# Fitting a nanobody to FlgB

A histidine marks one end of a helical patch on FlgB, a flagellar basal body rod protein from Planctomycetaceae. This patch and the neighbouring strands form the site for our binder, a 124-residue nanobody. Every structure and every change in binding described here is computed, not measured.

Target sequence: MLPFPSHIDQVSTLAQVAELRHRVISHNLANVNTPNYQRLDLAFEEDFLKAVRRGSDHRVVQPEIIEEEDFPVGLDGNNVDLDREVGQLQRNSLLFQTYSQILSAHLDSMRRAMQG

Starting nanobody: QVQLQESGGGLVQAGGSLRLSCAASGRTFLINVTGWFRQAPGKEREFVAAIRLSDGSTYDADSVKGRFAISRDNAKNTVYLQMNSLKPEDTAVYYCAATANRKPRSNSEIYFYWGQGTQVTVSS

The predicted pose of the binder on its target:
Amino acid sequence: MLPFPSHIDQVSTLAQVAELRHRVISHNLANVNTPNYQRLDLAFEEDFLKAVRRGSDHRVVQPEIIEEEDFPVGLDGNNVDLDREVGQLQRNSLLFQTYSQILSAHLDSMRRAMQG
Amino acid sequence: QVQLQESGGGLVQAGGSLRLSCAASGRTFLINVTGWFRQAPGKEREFVAAIRLSDGSTYDADSVKGRFAISRDNAKNTVYLQMNSLKPEDTAVYYCAATANRKPRSNSEIYFYWGQGTQVTVSS
């Protein structure tokens, strides 16, 4: 086992970024009808998991909010696709639930170890 | 998650100076850049300055360049805005804002954490 932060720290980080991603997606949804709005994306998980796989210090990987300028725009200059954003919201909610369950199971395991 | 609290606002005479503080608390991992915006009555919110917390690099609006200086103290999770040579036109509510972005940027859309604001009033 490499001397890196525990898997629980990694899952906690992913959960925190998932909360930020929820805000980003919600912002896009709130602006689905705003003329000239450019959707926001959040870059994190690919670089983070790459650092984890290499055994590098993944704590130096930082999330980045990006304006997406490459998507096709509608007649109002807005590039938000409602169905796509809803799908991303649903995926992100499932990931957050999964991370939350992993963290809860760890706390239960720690509680059981202390009891016996 | 992340909470930002401004302080240091008040009433000051034209030509005077004031230092604003923005203290961050909570899960500050999500903050890479902290900046200041301001909003005068009847006007849209405008960018003032931003600083990247990792290396202290800054980006200032042209309207305040040379008069305002943004700085940080990472040990205290605090960002400061030193405002010198204040003019009545600088009167506004000043908001601290933070973003996960790696570069200081002026567009408010990427700042997802905001303070409540502190009033700065510059009298003639």

Residues are numbered sequentially along each chain, not by an antibody scheme. The target's helical patch runs from Thr13 to His27, with Leu40 and the stretch from Val61 to Glu67 alongside. The nanobody meets it mainly through two loops, CDR1 and CDR3. Each round makes substitutions in the best nanobody so far, called the current lead, and is judged against it.

## Where the loops meet the helix

Q: F112Y changes Phe112 in CDR3, which rests against target Arg23, Val24, His27, Leu40 and Ile65 and hydrogen-bonds to Arg23 through its backbone. Is the variant predicted to be a stronger binder than the start, or a weaker one?

A: A weaker one. No reliable bound arrangement emerges. Tyrosine adds only a hydroxyl, so this largely nonpolar spot may lack room or a partner for it.

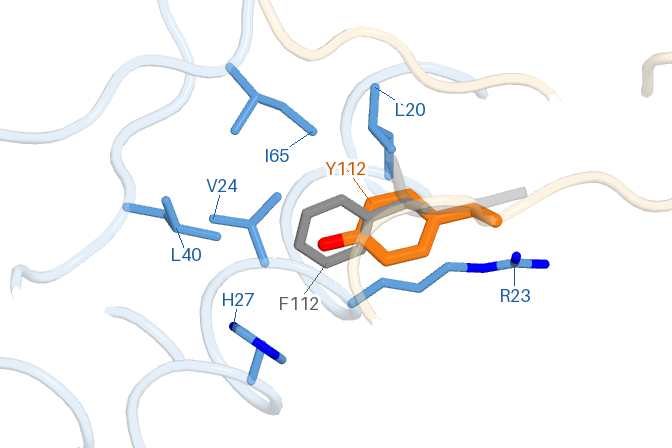
F112Y, with the old side chain gray, the new one orange, and target residues including Val24, His27 and Ile65 blue. Throughout, dashed lines are the polar contacts of just the one model drawn; the discussion ignores those that don't recur across predictions.

Q: R27K alters Arg27 in CDR1, which lies against target Gln16. Is this variant predicted to bind more strongly?

A: No, it appears comparable, and the lead stays. Lysine also lies against Gln16, as one might expect of another long, positive side chain.

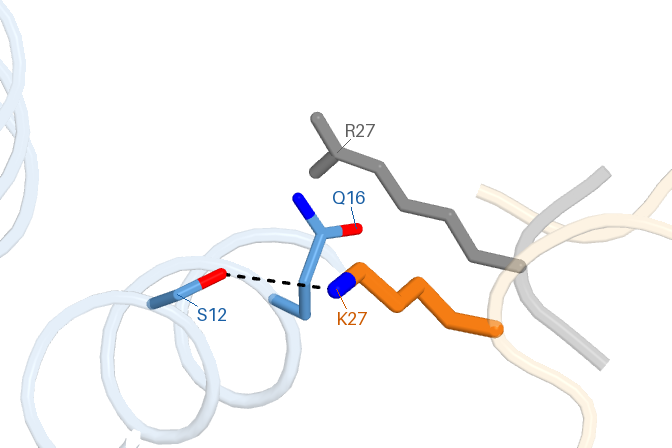
R27K beside target Ser12 and Gln16.

Q: Assume E109T is introduced in CDR3, where Glu109 only grazes target His27, Tyr37 and Leu40. Is binding predicted to drop?

A: No, it is predicted to stay level, so the lead is unchanged. The Thr109 backbone hydrogen-bonds to target His27, while binder Asn107 loses its bond to target Glu67. The two changes may cancel.

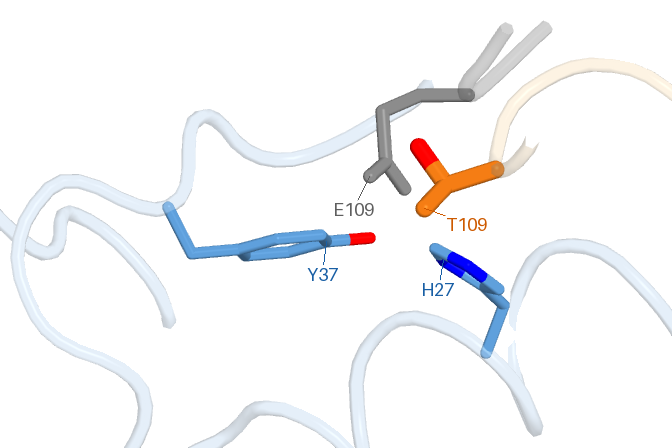
E109T near target His27 and Tyr37.

Q: L30Y comes with N107G. Leu30 in CDR1 brushes target Gln16, Val17, Leu20 and Pro63, and Asn107 in CDR3 hydrogen-bonds to target Glu67. Does predicted binding go down?

A: Yes, a long way, and the nanobody cannot be placed with confidence. Tyrosine may crowd the helix, or glycine may loosen CDR3, but this round cannot separate them.

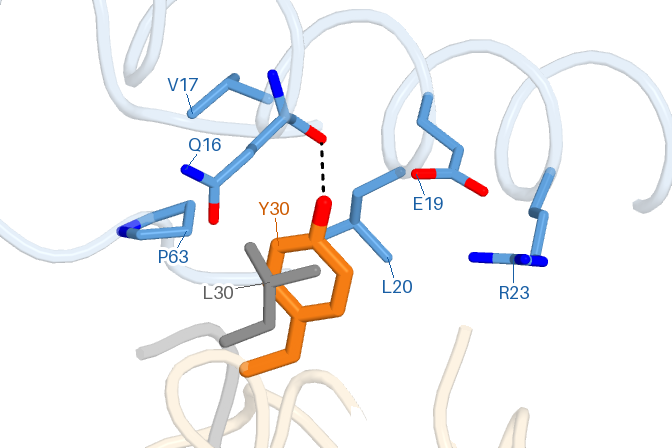
L30Y among target Gln16, Val17, Leu20 and Pro63.

Q: If we swap in E109Q and F112T, changing both the peripheral glutamate and the ring between target Val24, His27 and Ile65, is the nanobody expected to hold on any differently?

A: Yes, its predicted hold is far weaker, with no dependable pose. Small, polar threonine probably cannot fill the ring's place, though its effect is not isolated.

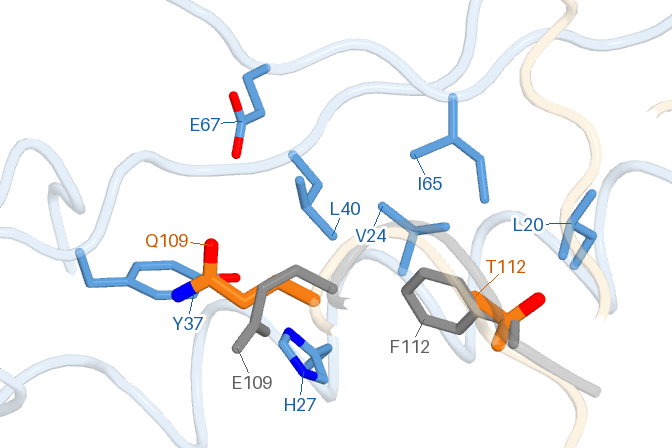
F112T and E109Q with target Val24, His27, Tyr37 and Ile65.

Q: E109N shortens that same glutamate, while Y113F takes the hydroxyl off Tyr113, a CDR3 residue leaning on target Leu20 and Arg23. Which better describes the prediction, a stronger binder or a weaker one?

A: A stronger binder, and both substitutions enter the current lead. Phe113 keeps the same partners, and Asn109 skims target His27, Leu40 and Glu67. Binder Arg102 shifts from target Glu64 to Gln62, and binder Ala100 leaves target Ile65. A less polar ring may suit Leu20, but either substitution could be responsible.

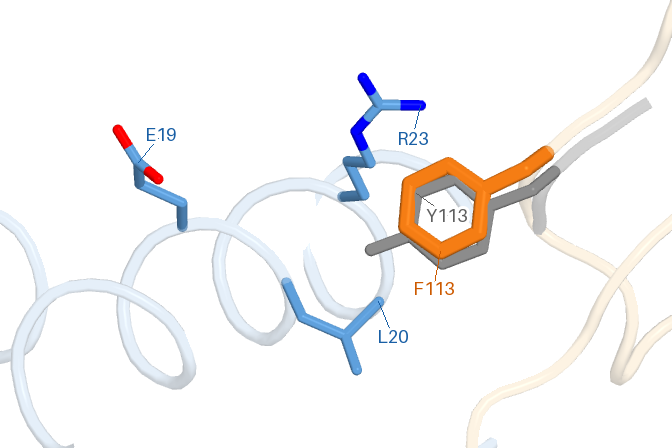
Y113F beside target Glu19, Leu20 and Arg23.

Q: F112Y and F113W enlarge neighbouring rings. Both touch target Leu20 and Arg23, and Phe112 also reaches Val24, His27, Leu40 and Ile65. Is the variant predicted to bind more strongly?

A: No, it appears to bind far more weakly, and no trustworthy pose is found. F112Y is already unfavorable alone in the starting design, and tryptophan may add crowding.

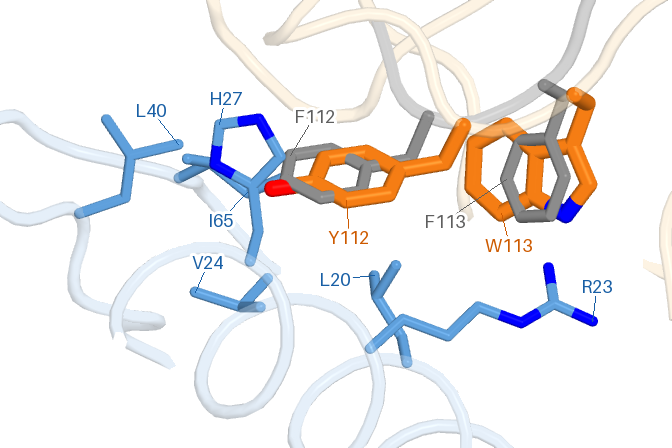
F112Y and F113W with target Leu20, Arg23, His27 and Ile65.

## Between the helix and the strand

Q: Assume N109T and I110T are introduced in CDR3. Asn109 makes only glancing contacts, while Ile110 sits against target Ile65. Is binding predicted to drop?

A: Yes, it is predicted to drop. Thr109 hardly reaches target His27, Thr110 has no lasting contact, and other contacts along target Gln62 to Ile65 rearrange. Since threonine at 109 is tolerated in an earlier round, losing the nonpolar isoleucine is the likelier cause.

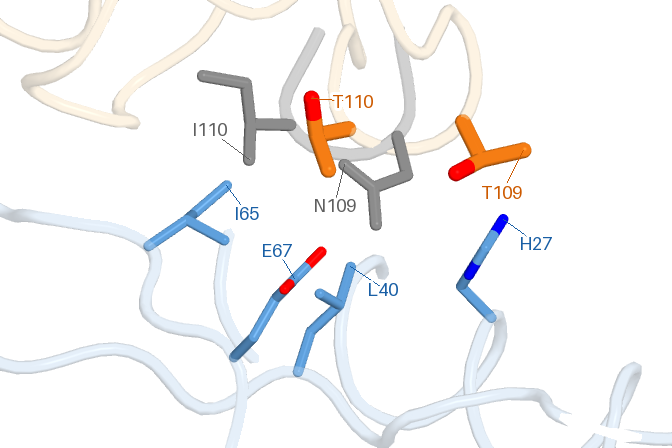
N109T and I110T near target His27, Leu40, Ile65 and Glu67.

Q: F29E and F112A replace two rings: Phe29 in CDR1, here touching target Thr13, Val17 and Phe44, and Phe112, spanning the target's helix and Ile65. Does modelled binding go down afterwards?

A: Yes, sharply, leaving no convincing pose. A charge on a nonpolar patch and a gap where a ring sat could each be costly.

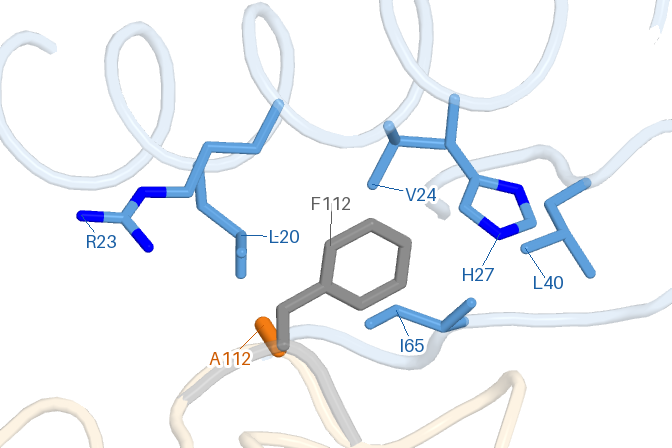
F112A, with the variant laid onto the earlier design's pose, among target Val24, His27, Leu40 and Ile65.

Q: Arg102 in CDR3 touches target Gln62, and Phe113 touches target Leu20 and Arg23. If we swap in R102Y and F113M, does the predicted hold change?

A: Not really, and neither is kept. Tyr102 meets target Ile65 and Glu67, hydrogen-bonding to the latter, while Met113 retains only Leu20. Other contacts appear, but binder Asn101 lets go of target Ile65, so gains and losses plausibly balance.

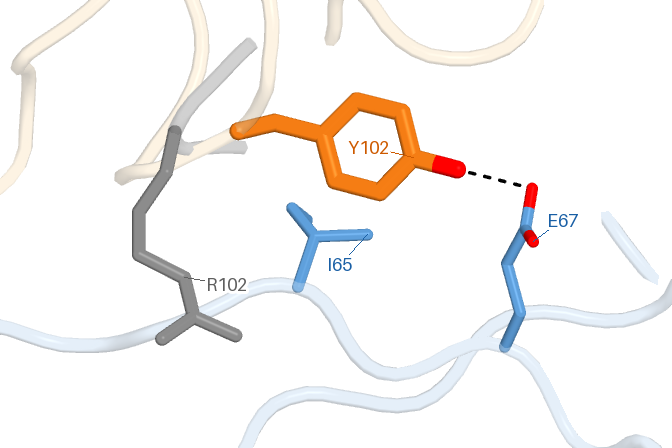
R102Y, with the old binder laid onto the new pose, beside target Ile65 and Glu67.

Q: N101M replaces Asn101 in CDR3, which lies on target Glu64 and Ile65 and hydrogen-bonds to the Ile65 backbone. Should we expect a stronger binder or a weaker one?

A: A stronger one is predicted, and N101M joins the current lead. Methionine gives up the side-chain hydrogen bond but lies against Ile65, and binder Ala100 now pairs backbone to backbone with that residue. Binder Arg27 gains a bond to target Gln16, and binder Asn32 trades target Gln62 for the Pro63 backbone. A flexible, nonpolar side chain probably suits Ile65 and lets the loop settle along the strand.

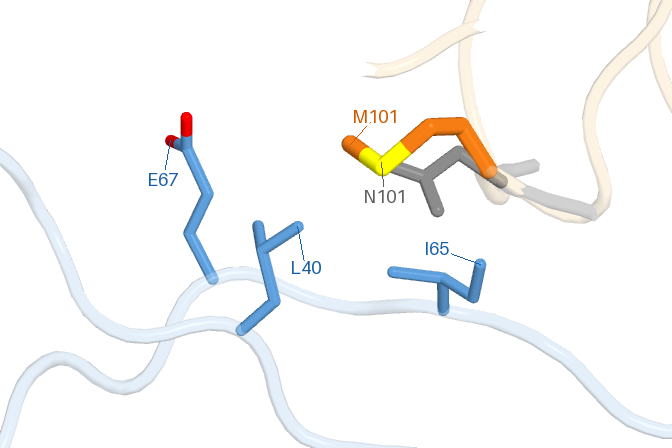
N101M, with the old binder laid onto the new pose, near target Leu40, Ile65 and Glu67.

## Along the helix face

Q: F29Q changes the CDR1 ring that now covers target Thr13, Gln16, Val17 and Pro63. Is the variant predicted to bind more strongly?

A: No, it appears weaker. Gln29 merely brushes target Gln62 and Pro63, and binder Arg27 moves its hydrogen bond from target Gln16 to Thr13. A polar amide seems a poor cover for valine and proline.

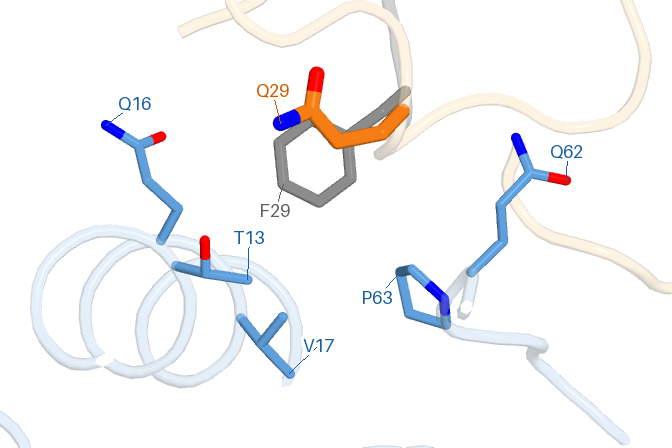
F29Q with target Thr13, Gln16, Val17, Gln62 and Pro63.

Q: Assume F112G removes the side chain nestled among target Leu20, Arg23, Val24, His27 and Ile65. Is binding predicted to drop?

A: Yes, a drop is predicted. Gly112 keeps only a faint contact with Arg23, suggesting that the ring matters as a bridge between helix and strand.

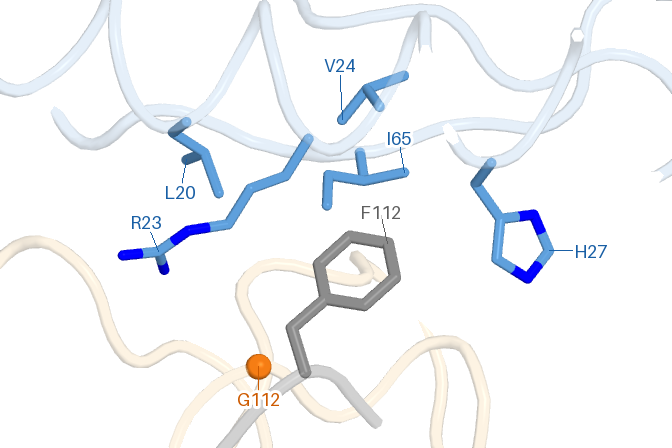
F112G among target Leu20, Arg23, Val24, His27 and Ile65.

Q: R27F puts a ring in place of binder Arg27, which both touches and hydrogen-bonds to target Gln16. Does computed binding go down?

A: No, it stays level, and the lead stands. Phe27 rests on Gln16 without the hydrogen bond, so neither that bond nor the positive charge seems essential.

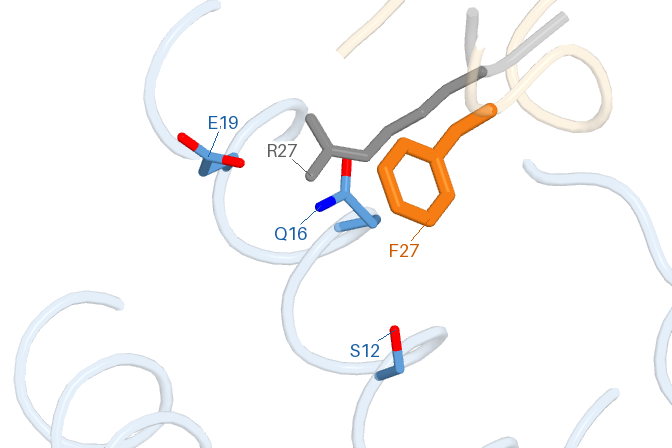
R27F beside target Ser12, Gln16 and Glu19.

Q: Binder Asn109 now hydrogen-bonds through its backbone to target His27. If we swap in N109Q, is the nanobody expected to hold on any differently?

A: Not really, so asparagine stays. Gln109 makes the same bond, presumably because it needs no particular side-chain atom. Binder Arg27 loses its bond to target Gln16 at no evident cost.

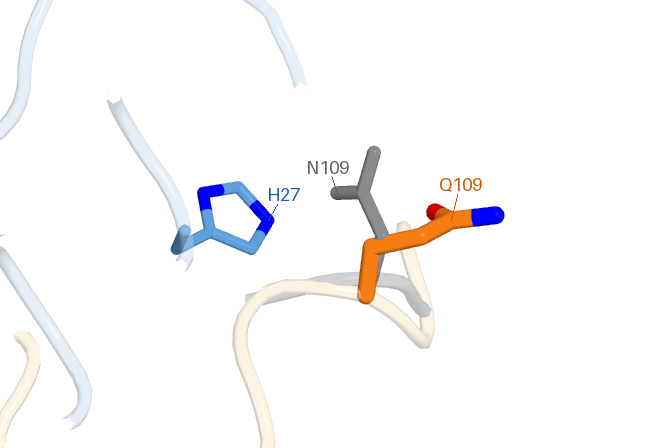
N109Q next to target His27.

## The CDR3 contacts and the rim of the site

Q: M101R and N109T replace the methionine on target Ile65 and the asparagine whose backbone bonds to target His27. Is the predicted binder stronger or weaker than the current lead?

A: Weaker. Arg101 touches Ile65 and forms a salt bridge with target Glu67, and Thr109 keeps the His27 bond. However, binder Arg102 loses its backbone pairing with target Ile65 and its contact with Ile66. The salt bridge may not repay that poorer fit, although neither substitution is tested alone in this lead.

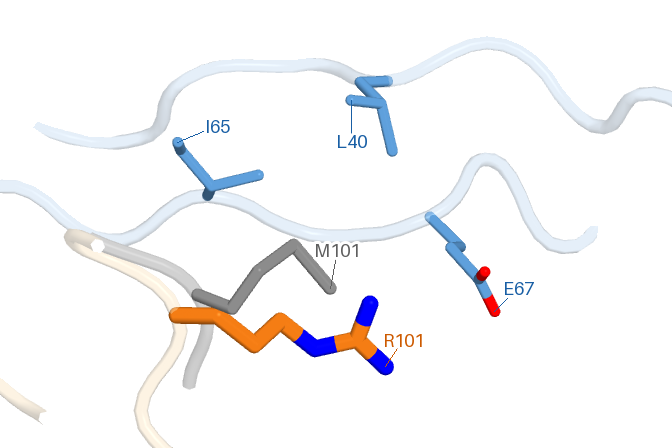
M101R with target Leu40, Ile65 and Glu67.

Q: F112V puts valine in place of the ring that reaches from target Leu20, Arg23, Val24 and His27 across to Ile65. Is it predicted to bind more strongly?

A: No, it appears far weaker, with no reliable pose. Nonpolar character alone is apparently not enough without the ring's reach and shape. The contacts do not explain why valine fares worse than glycine.

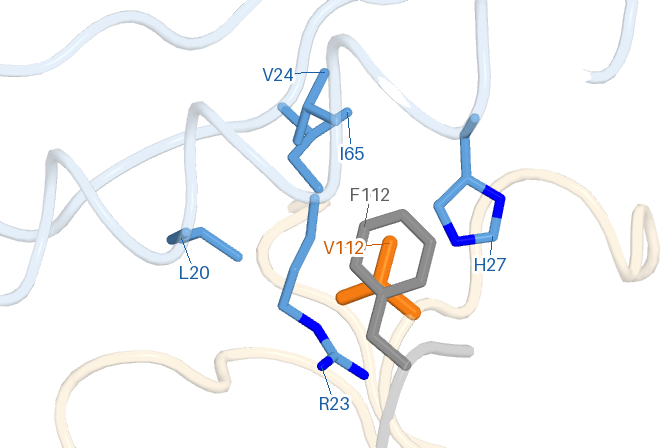
F112V among target Leu20, Arg23, Val24, His27 and Ile65.

Q: Assume M101N and I110P are introduced together. Met101 lies on target Ile65, while Ile110 now just grazes target His27 and Leu40. Is binding predicted to drop?

A: Yes, it is predicted to fall. Both new residues make only light contact. Binder Arg102 comes away from target Ile65 and Ile66, and binder Asn109 loses its bond to target His27. Undoing the favorable methionine probably contributes, and proline may also distort the loop.

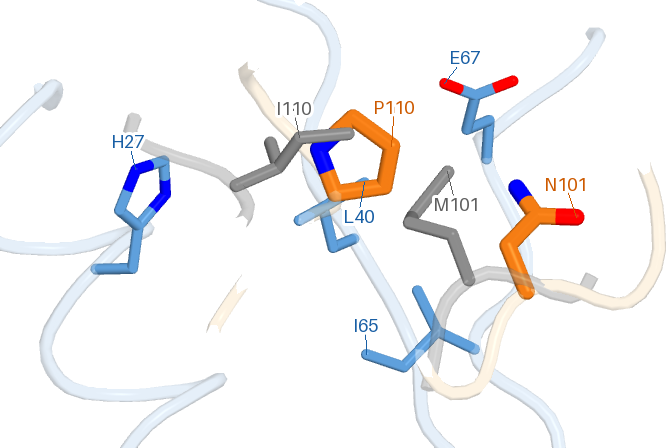
M101N and I110P near target His27, Leu40, Ile65 and Glu67.

Q: R27S and N109G shrink two binder residues: Arg27, which touches and hydrogen-bonds to target Gln16, and Asn109, whose backbone bonds to target His27. Does predicted binding go down?

A: No, it goes up instead, and this becomes the current lead. Ser27 still hydrogen-bonds to Gln16, while Gly109 scarcely meets His27. The contacts do not explain the gain, and neither substitution can be credited alone.

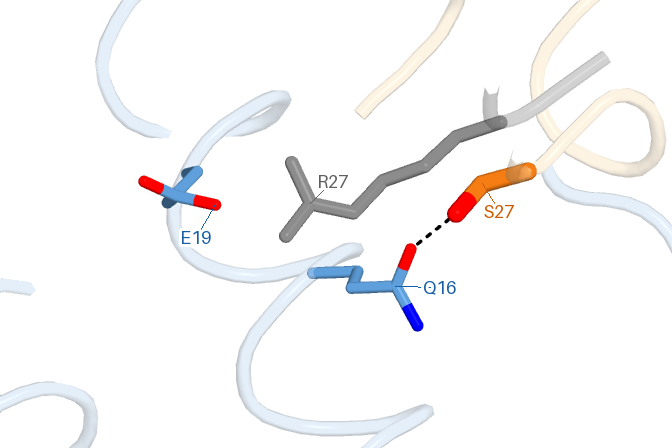
R27S beside target Gln16 and Glu19.

## What this site asks of a binder

The best design carries R27S, N101M, E109G and Y113F relative to the start. It is predicted to bind far better than the starting nanobody, with moderate confidence in the modelled interface.

Best design: QVQLQESGGGLVQAGGSLRLSCAASGSTFLINVTGWFRQAPGKEREFVAAIRLSDGSTYDADSVKGRFAISRDNAKNTVYLQMNSLKPEDTAVYYCAATAMRKPRSNSGIYFFWGQGTQVTVSS

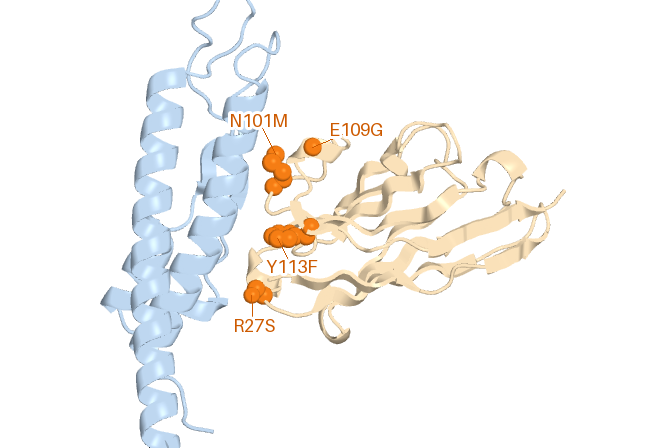
The whole final complex, with the target pale blue, the binder pale orange and the side chains that differ from the start as orange spheres.

The predictions favor two phenylalanines on the binder. Phe112 bridges target Leu20, Arg23, Val24 and His27 to Ile65, and every variant that replaces it does worse, even with tyrosine. Phe29 covers target Thr13, Gln16, Val17 and Pro63, where a polar replacement is disfavored.

Along the target's strand, they favor methionine at binder position 101, with the backbones of binder Ala100 and Arg102 paired to target Ile65. In the best design, binder Arg102 and Arg105 also form salt bridges with target Glu64 and Glu67, respectively, though no round isolates their value.

Binder positions 27 and 109 are tolerant, with serine and glycine together doing best. Phenylalanine at 113 is favored only as part of a pair, and isoleucine at 110 is the cautious choice, since both variants that replace it do worse. Above all, the predictions argue against shrinking the rings at 29 and 112, making them polar, or trading backbone pairing along the strand for a new charged contact.